# Redesigning a minibinder against a sortase, one round at a time

The target is a sortase.

Target sequence: MRLYHSSSVVVERPDLDHSRKYLDFGRGFYLTSILEQAQRYGDRFKRRGKDAWLNAYEFSYDETEWNVLRFDAYDKAWLDFISKCRAGEDDSNYDLVIGGIANDRVFLTLDRYLTGEITLSEALGLLEFVTPNIQYCVRSEEMLHRCLTYVESERL

Starting binder, a 63-residue minibinder: DDDDDDDDDEEAEELYEFLRSRFVDVYRSLKKQKNPEAEILLIIFVLIFIREMRELDMLLSKY

Folding the sequences together gives this model.
């Protein structure tokens, strides 16, 4: 499948040492299948006066070979996992985590709760109806080297 | 231009470490509490923290 990663540099050979440790799904190489999402993320580098590159890869793996975690919604399980990762208390050994990254739709729902427009129960229920922005977090060097193949980069 | 970028990165790293340290303290305090109110507060703090950290995550990213 085709995946994208936007960065200030061309990334022909991604590695985990360049990733920060406490991201939503922990240390990993984050990719999206949604071209427009990668382009919007890349525009942020341009607003900082940096180069912006759209890096493209082919990704293929056998689900029976790898330890894969998948979230289909912004639900309790997702919240628990991202909480652990951000706090540095994740002790899992997943090679790949697939799920939504918190986005403007999630934050809008949070604001509706904080302003008193809706209850917490209503907010959590609404979050499960938000379509997740699909992210692929590759968390192991072995999977990066065996399953992800660089294709090309385009200056944005 | 490069000097300004280096100063911004250093300040951003200091801010990142400060905010995350406060978040970790709150996270651990709420996890010790075994009640529904602490779970609710944890959810809210996690989402607020992620929202505030988005710009710092990108600013400090190597790629």
């Amino acid at each position: 499948m085709r995946l994208y990663h936007s960065s200030s540099v061309v990334v022909e050979r991604p590695d985990l040492d360049h990733s920060r440790k406490y991201l939503d799904f922990g240390r990993g190489f984050y990719l999206t299948s949604i071209l427009e999402q990668a382009q919007r993320y890349g525009d942020r580098f341009k607003r900082r006066g940096k180069d912006a590159w759209l890096n493209a890869y082919e990704f293929s793996y056998d689900e029976t070979e790898w330890n894969v975690l998948r979230f289909d919604a912004y639900d309790k399980a997702w919240l628990d996992f991202i909480s652990k990762c951000r706090a540095g208390e994740d002790d899992s050994n997943y090679d790949l985590v697939i799920g939504g990254i918190a986005n403007d739709r999630v934050f809008l729902t949070l604001d509706r709760y904080l302003t008193g427009e809706i209850t917490l129960s209503e907010a959590l229920g609404l979050l499960e109806f938000v379509t997740p922005n699909i992210q692929y977090c590759v968390r192991s060097e072995e999977m990066l080297h065996r399953c992800l193949t660089y294709v090309e980069s385009e200056r944005l | 231009d490069d000097d300004d970028d280096d100063d911004d990165d250093e300040e951003a790293e200091e801010l990142y470490e400060f905010l995350r340290s406060r978040f970790v303290d709150v996270y651990r305090s709420l996890k010790k509490q075994k009640n529904p109110e602490a779970e609710i507060l944890l959810i809210i703090f996690v989402l607020i923290f992620i929202r505030e950290m988005r710009e710092l995550d990108m600013l400090l990213s190597k790629y």

Every structure and outcome below is a computed prediction, and none has been tested in the laboratory.

## Round 1: Arg28Val/Leu60Val/Tyr63Trp

Three binder positions changed together. Arg28, on the first helix, formed a salt bridge with target Glu89. Leu60, near the end of the second helix, packed against target Arg20. Tyr63, the last residue, sat among target Val9, Val11, Pro14, His18 and Phe29, and hydrogen-bonded to Asp15 through both its backbone and its side chain.

The modelled interaction got weaker, so the starting design remained the working design. Val28 had only slight contact with Glu89, while Val60 still packed on Arg20. Trp63 kept only loose contacts around His18 and Phe29, and both hydrogen bonds to Asp15 were gone. Valine has no charge to pair with Glu89, which probably contributed, but the three effects can't be separated.

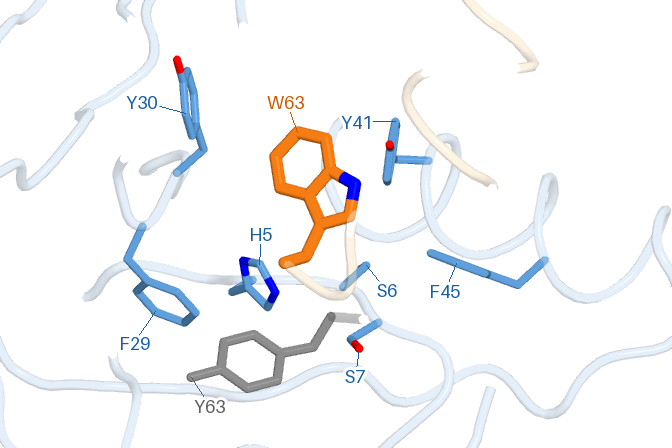
Close-up of Tyr63Trp, with the old side chain in gray, the new one in orange and target residues including His5, Ser7 and Phe29 in blue. These views use one predicted model apiece and draw its polar contacts as dashes; the description keeps to bonds found in a majority of the models.

## Round 2: Ile40Phe/Ile50Ser/Leu60His

All three replacements fell on the binder's second helix. Ile40 packed on target Leu120, Ile50 lay against target Ile82, Arg86 and Phe107, and Leu60 touched target Arg20.

The modelled interaction weakened, and the working design stayed as it was. Phe40 reached Leu124 as well as Leu120, and His60 held its place on Arg20. Ser50 gave up the packing for a hydrogen bond to target Asp24. Binder Arg54 also shifted, exchanging its salt bridge with Asp24 for one with Asp104. A small polar serine is a poor substitute for isoleucine beside Ile82 and Phe107, which may explain part of the loss.

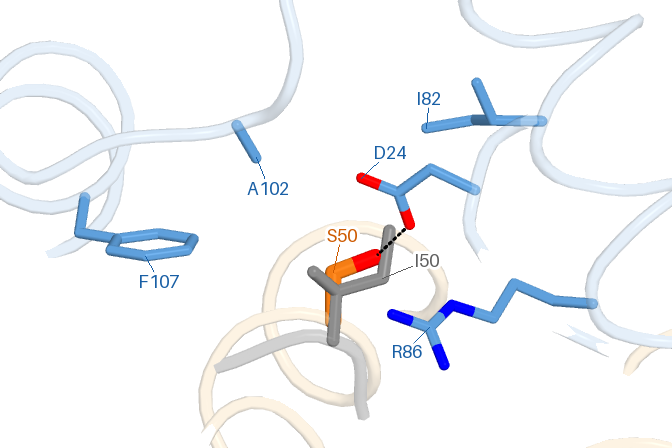
Close-up of Ile50Ser near target Asp24, Ile82, Arg86 and Phe107.

## Round 3: Leu47Ser/Glu55Ile

Binder Leu47, in the middle of the second helix, packed on target Trp78, Leu79 and Leu110. Glu55, two turns further along, had only light contact with target Arg44.

The modelled interaction became far weaker, and neither replacement was kept. The model could not place this variant with confidence, so there are no new contacts to interpret. Putting a polar serine among Trp78, Leu79 and Leu110 is a plausible cause, though Glu55Ile also removed a negative charge near Arg44.

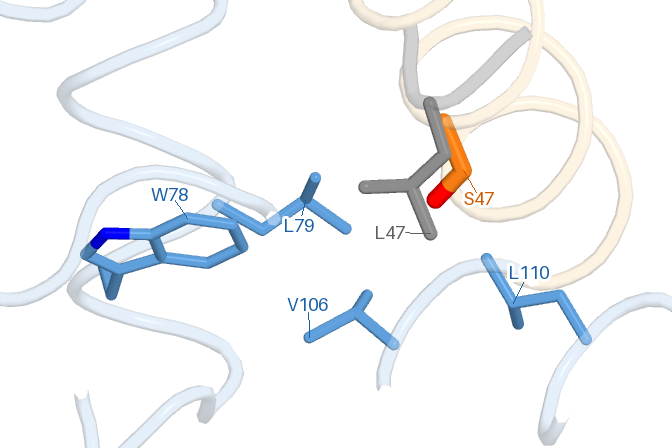
Close-up of Leu47Ser with target Trp78, Leu79, Val106 and Leu110.

## Round 4: Tyr16Phe/Arg28Glu/Tyr63Trp

Tyr16, on the binder's first helix, packed on target Arg20. The other two positions had been changed before: Arg28 paired with target Glu89, and Tyr63 occupied the pocket around target His18 and Asp15.

The modelled interaction was essentially unchanged, and the working design was retained. Phe16 packed on target Tyr22 instead of Arg20. Glu28 now sat near Glu89, a pairing of like charges that would be expected to repel. Trp63 settled better than in Round 1, packing on Val11, Pro14, Asp15 and His18 and keeping a hydrogen bond to the backbone of Asp15. The contacts do not show what offset the lost salt bridge.

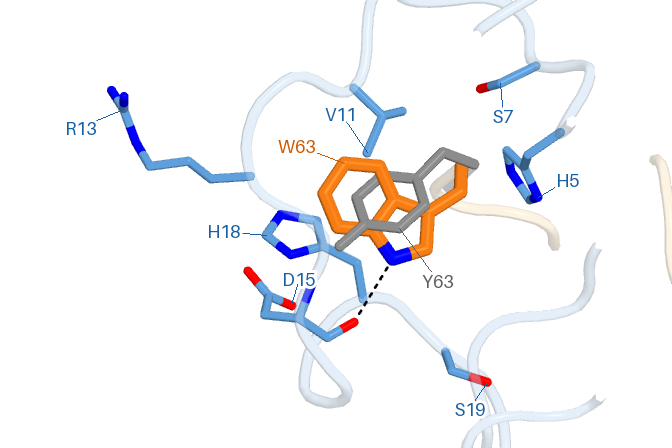
Close-up of Tyr63Trp with target Val11, Asp15 and His18.

## Round 5: Ile44Val/Arg54Lys

Binder Ile44 packed on target Leu110 and Tyr113. Arg54 made a salt bridge with target Asp24 and a hydrogen bond to the backbone of Ala102, despite lying close to the like-charged Arg86.

There was little difference in the modelled interaction, and the pair was not carried forward. Val44 kept Tyr113 but lost Leu110. Lys54 preserved all of the arginine's contacts and added packing on Phe107. Both replacements were conservative, one in greasiness and the other in charge, which fits the small effect.

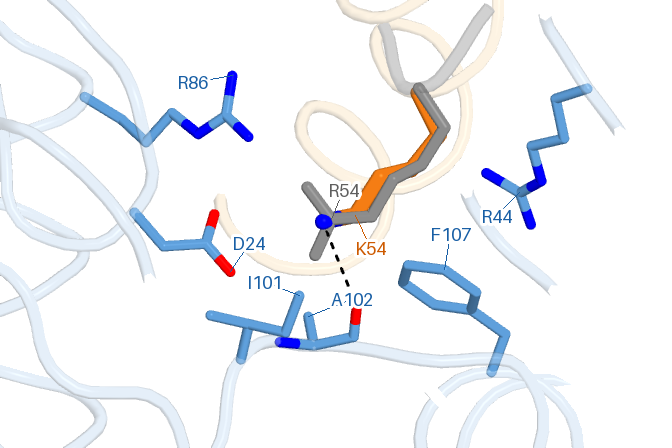
Close-up of Arg54Lys near target Asp24, Arg86, Ala102 and Phe107.

## Round 6: Phe23Trp/Met58Phe

Phe23, on the binder's first helix, packed on target Arg86 and Ala87. Met58, late in the second, packed on target Tyr41, Arg44 and Phe45.

This time the modelled interaction got stronger, and both replacements entered the working design. Trp23 extended its contact to Ser83, and Phe58 added Arg48 to its neighbors. Larger aromatic side chains probably covered more of the target's surface at both sites, but the round does not show which one mattered more.

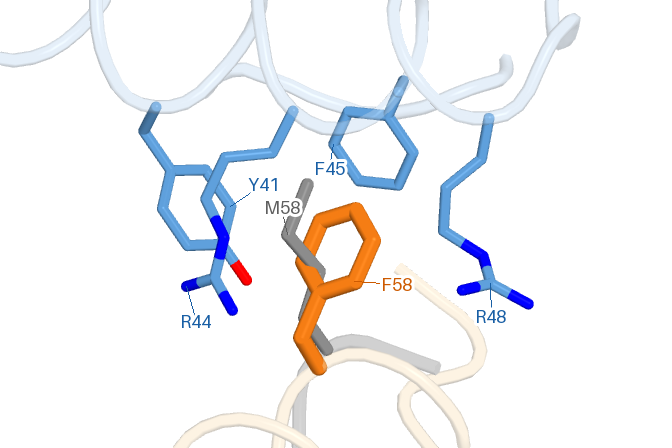
Close-up of Met58Phe with target Tyr41, Arg44, Phe45 and Arg48.

## Round 7: Tyr16Leu/Leu47Ile/Lys62His

In the new working design, binder Tyr16 only grazed target Arg20, Tyr22 and Arg86. Leu47 packed on target Trp78, Leu79 and Val106, and Lys62, in the tail, packed on target His18.

The modelled interaction was far weaker, and the working design was unchanged. Leu16 kept slight contact with Arg20 alone. Ile47 still packed on Leu79 and Val106 and gained Phe107 and Leu110, but lost Trp78. His62 moved off His18 to loose contacts with Ser7 and Ser8. Isoleucine is as greasy as leucine but differently branched, so shape may matter at position 47; the other two changes could equally have contributed.

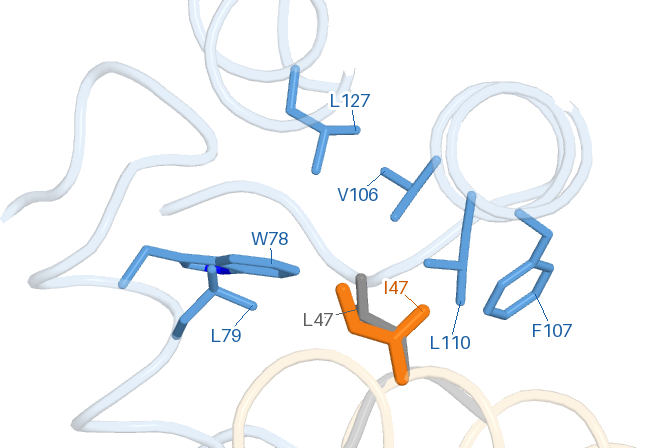
Close-up of Leu47Ile with target Trp78, Leu79, Phe107 and Leu110.

## Round 8: Phe58Met/Tyr63Ser

One replacement returned position 58 to methionine. Phe58 was packing on target Tyr41, Arg44, Phe45 and Arg48, while Tyr63 packed on Val11, Pro14, His18 and Phe29 and hydrogen-bonded to the backbone of Asp15.

A much weaker modelled interaction resulted, and neither change was adopted. Met58 retained only Arg44. Ser63 had little more than passing contact with Ser7, Val9 and His18, and neighboring binder contacts with Arg44, Arg48 and His18 were lost too. Serine is probably too small to fill the space left by tyrosine, though the methionine may share the blame.

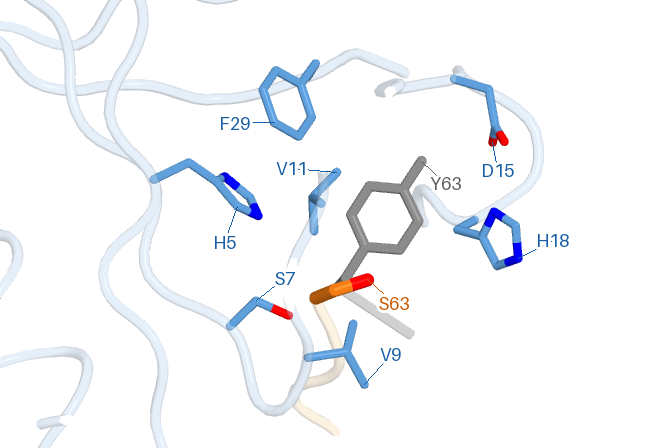
Close-up of Tyr63Ser near target Val11, Asp15, His18 and Phe29.

## Round 9: Tyr27Leu/Arg28Tyr/Ile50Arg

On the binder's first helix, Tyr27 packed on target Ser83 and Ala87, and Arg28 held its salt bridge with target Glu89. On the second, Ile50 packed on target Ile82 and Phe107.

The modelled interaction fell sharply, leaving the working design in place. No reliable placement emerged for the variant, so its contacts can't be read. Arg50 would bring a positive charge to a greasy site that also lies near target Arg86, a likely source of trouble, but the loss of Arg28's charge is another candidate.

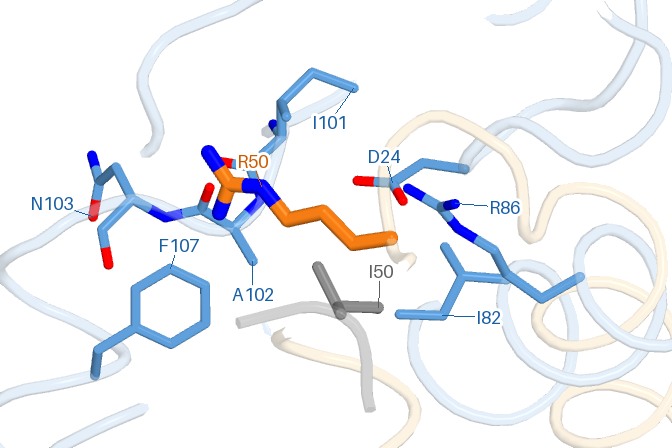
Ile50Arg laid onto the earlier design's pose, with target Ile82, Arg86 and Phe107.

## Round 10: Val46Thr/Lys62Glu

Binder Val46 packed on target Ser83, and Lys62 on target His18.

The modelled interaction barely moved, and the working design was kept. Thr46 and Glu62 packed on the same target residues as their predecessors. Threonine is close to valine in size, which suits the lack of change; at position 62, reversing the charge had no evident cost here.

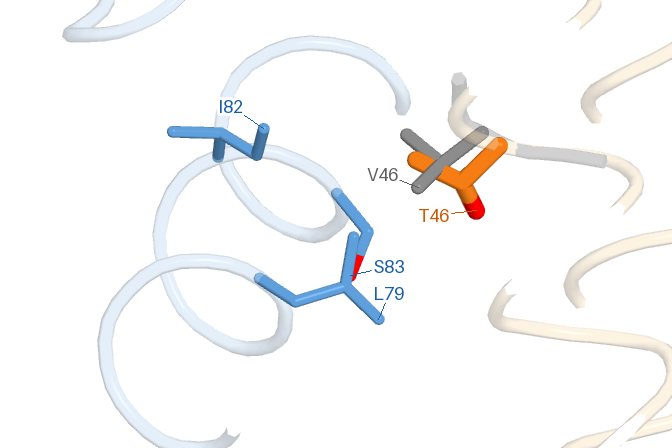
Close-up of Val46Thr with target Leu79, Ile82 and Ser83.

## Round 11: Val46Tyr/Phe58Tyr

The same Val46, resting on target Ser83, was replaced along with Phe58, which packed on target Tyr41, Arg44, Phe45 and Arg48.

The modelled interaction weakened greatly, and the pair was dropped. Tyr46 packed on Ile82 and Arg86 and hydrogen-bonded to Asp24, while Tyr58 kept Tyr41 and Arg44 but lost Phe45 and Arg48. Elsewhere, Leu47 came away from Trp78 and Ile50 from Ile82. The bulk of Tyr46 may have disturbed these neighbors, although Tyr58 cannot be cleared.

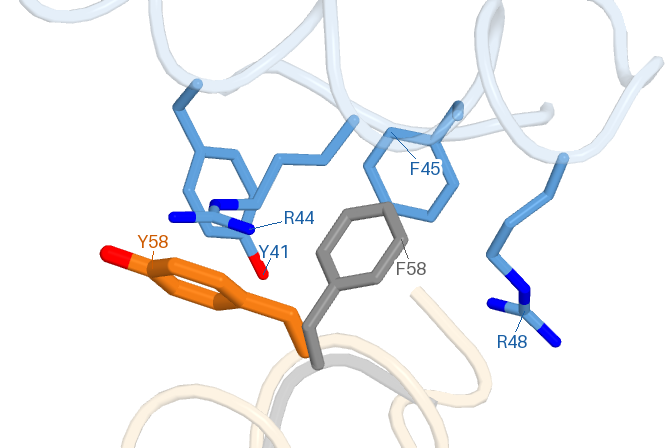
Close-up of Phe58Tyr with target Tyr41, Arg44, Phe45 and Arg48.

## Round 12: Tyr16Trp/Leu59Ile/Lys62Gln

Binder Tyr16 lightly touched target Arg20, Tyr22 and Arg86. Leu59 packed on target Arg48, and Lys62 on target His18.

The modelled interaction became stronger, and all three replacements joined the working design. Trp16 now packed firmly on Arg20 and Tyr22. Ile59 and Gln62 kept their old partners, and the unchanged Tyr63 gained a hydrogen bond to His18. Tryptophan's broad aromatic surface is a reasonable explanation, but the three were never separated here.

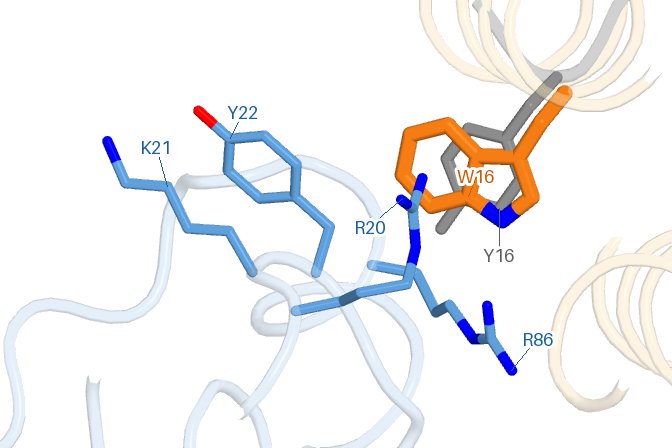
Close-up of Tyr16Trp with target Arg20, Tyr22 and Arg86.

## Round 13: Tyr27Phe/Arg28Lys/Gln62Glu

Binder Tyr27 packed on target Ser83 and Ala87, Arg28 paired with target Glu89, and Gln62 packed on target His18.

The modelled interaction weakened, so the working design stood. Phe27 and Glu62 kept the same packing partners. Lys28 retained the positive charge but made only slight contact with Glu89. The lost salt bridge is the clearest change, and perhaps part of the reason.

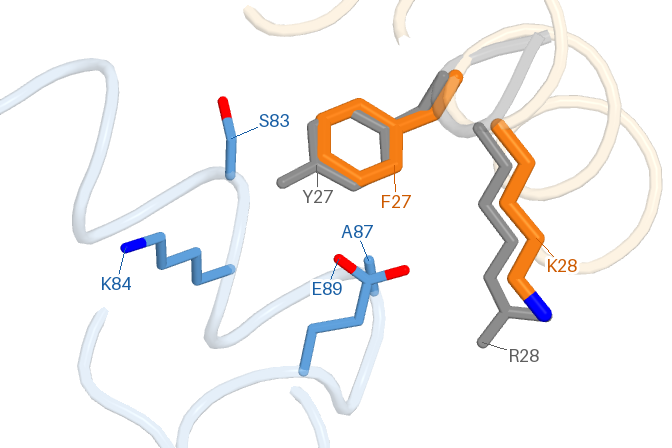
Close-up of Tyr27Phe and Arg28Lys with target Ser83, Ala87 and Glu89.

## Round 14: Trp16Tyr/Arg20His/Trp23Tyr

All three sites lie on the binder's first helix. Trp16 packed on target Arg20 and Tyr22. Binder Arg20 packed on Tyr22 and hydrogen-bonded to the backbone of Arg86 and Ala87. Trp23 packed on Ser83, Arg86 and Ala87.

The modelled interaction came out about even, and the working design was not altered. Tyr16 kept Tyr22 only, and His20 kept Tyr22 and the backbone of Arg86. Tyr23 still packed on Arg86 and Ala87, with a hydrogen bond to the backbone of Ser83. All three newcomers are aromatic, which may be why so much of the contact survived.

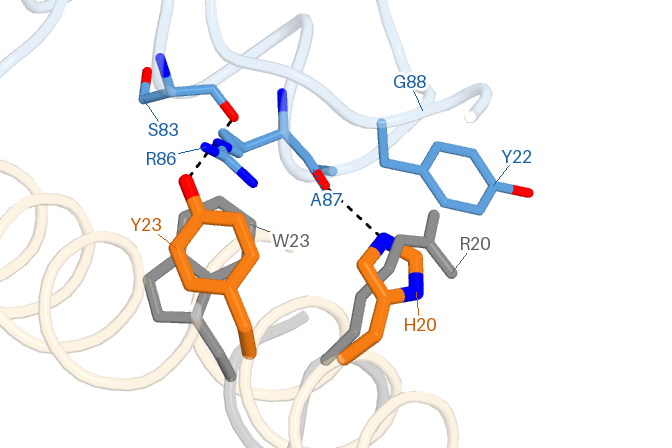
Close-up of Arg20His and Trp23Tyr with target Tyr22, Ser83, Arg86 and Ala87.

## Round 15: Arg20His/Trp23Tyr

This round repeated two of those replacements while leaving Trp16 in place. Binder Arg20 and Trp23 began with the contacts just described.

Again the modelled interaction was nearly the same, and nothing was carried forward. His20 and Tyr23 made the same contacts as before, while binder Lys31 lost its salt bridge with Glu89 in both rounds. With these two changes present, tryptophan or tyrosine at position 16 made little apparent difference.

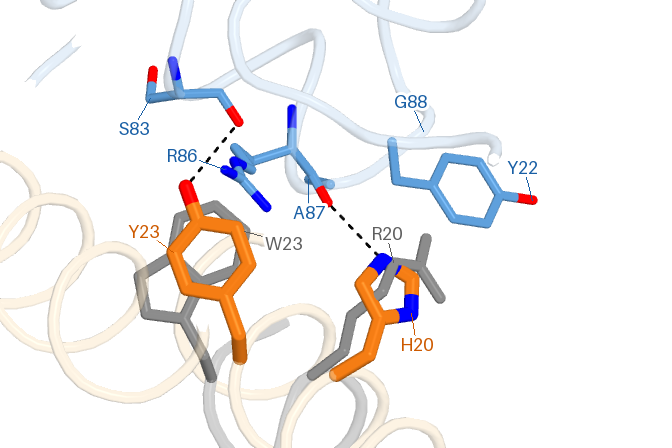
Close-up of Arg20His and Trp23Tyr, without a change at position 16, beside target Tyr22, Ser83 and Arg86.

## Round 16: Arg28Asn/Lys31Asp/Ile40Ala

Binder Arg28 and Lys31 both formed salt bridges with target Glu89, and Ile40 packed on target Leu120.

The modelled interaction was far weaker, and the working design did not change. The variant had no dependable predicted position. Asn28 removed one positive charge and Asp31 reversed another opposite the negative Glu89, a probable handicap; the smaller Ala40 may have added to it.

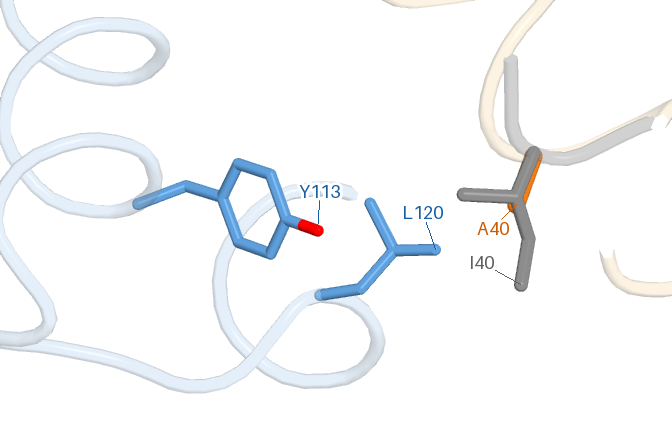
Ile40Ala laid onto the earlier design's pose, with target Tyr113 and Leu120.

## The best design

The best design was the one established in Round 12. It differs from the start by Tyr16Trp, Phe23Trp, Met58Phe, Leu59Ile and Lys62Gln, and its modelled interaction is far stronger.

Best design: DDDDDDDDDEEAEELWEFLRSRWVDVYRSLKKQKNPEAEILLIIFVLIFIREMRELDFILSQY

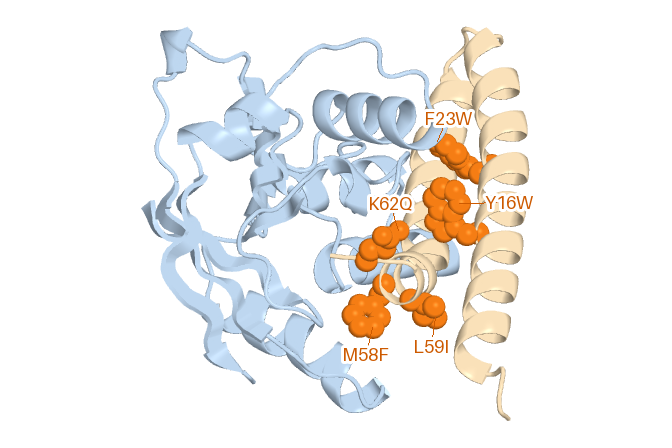
The whole complex, with the target in pale blue, the binder in pale orange and the changed side chains as orange spheres.

## What this target wants from a binder

The predictions favor a greasy stripe along the binder's second helix. Ile40, Ile44, Leu47 and Ile50 face target residues such as Leu120, Tyr113, Leu79 and Phe107. Polar or charged replacements at 47 and 50 always came with losses, as did Leu47Ile, whereas Ile44Val was tolerated. Position 46 accepted threonine, but tyrosine arrived with a large loss.

Position 58 appears to want phenylalanine against Tyr41, Arg44, Phe45 and Arg48; methionine and tyrosine both accompanied weaker results, always with another change. Aromatic residues also look suitable at 16 and 23, where tyrosine seemed nearly as good as tryptophan. At 63, tyrosine is the safest choice: tryptophan gave mixed results, and serine came with a large loss.

Around Glu89, positive charge at 28 and 31 is sensible, with arginine preferred at 28. That advice is tentative, because Arg28Glu once passed without a net penalty. Position 62 is less clear still: glutamine was part of an improvement, but glutamate's results varied with its companions. Since most replacements were tested in groups, these preferences are best treated as ideas to test singly.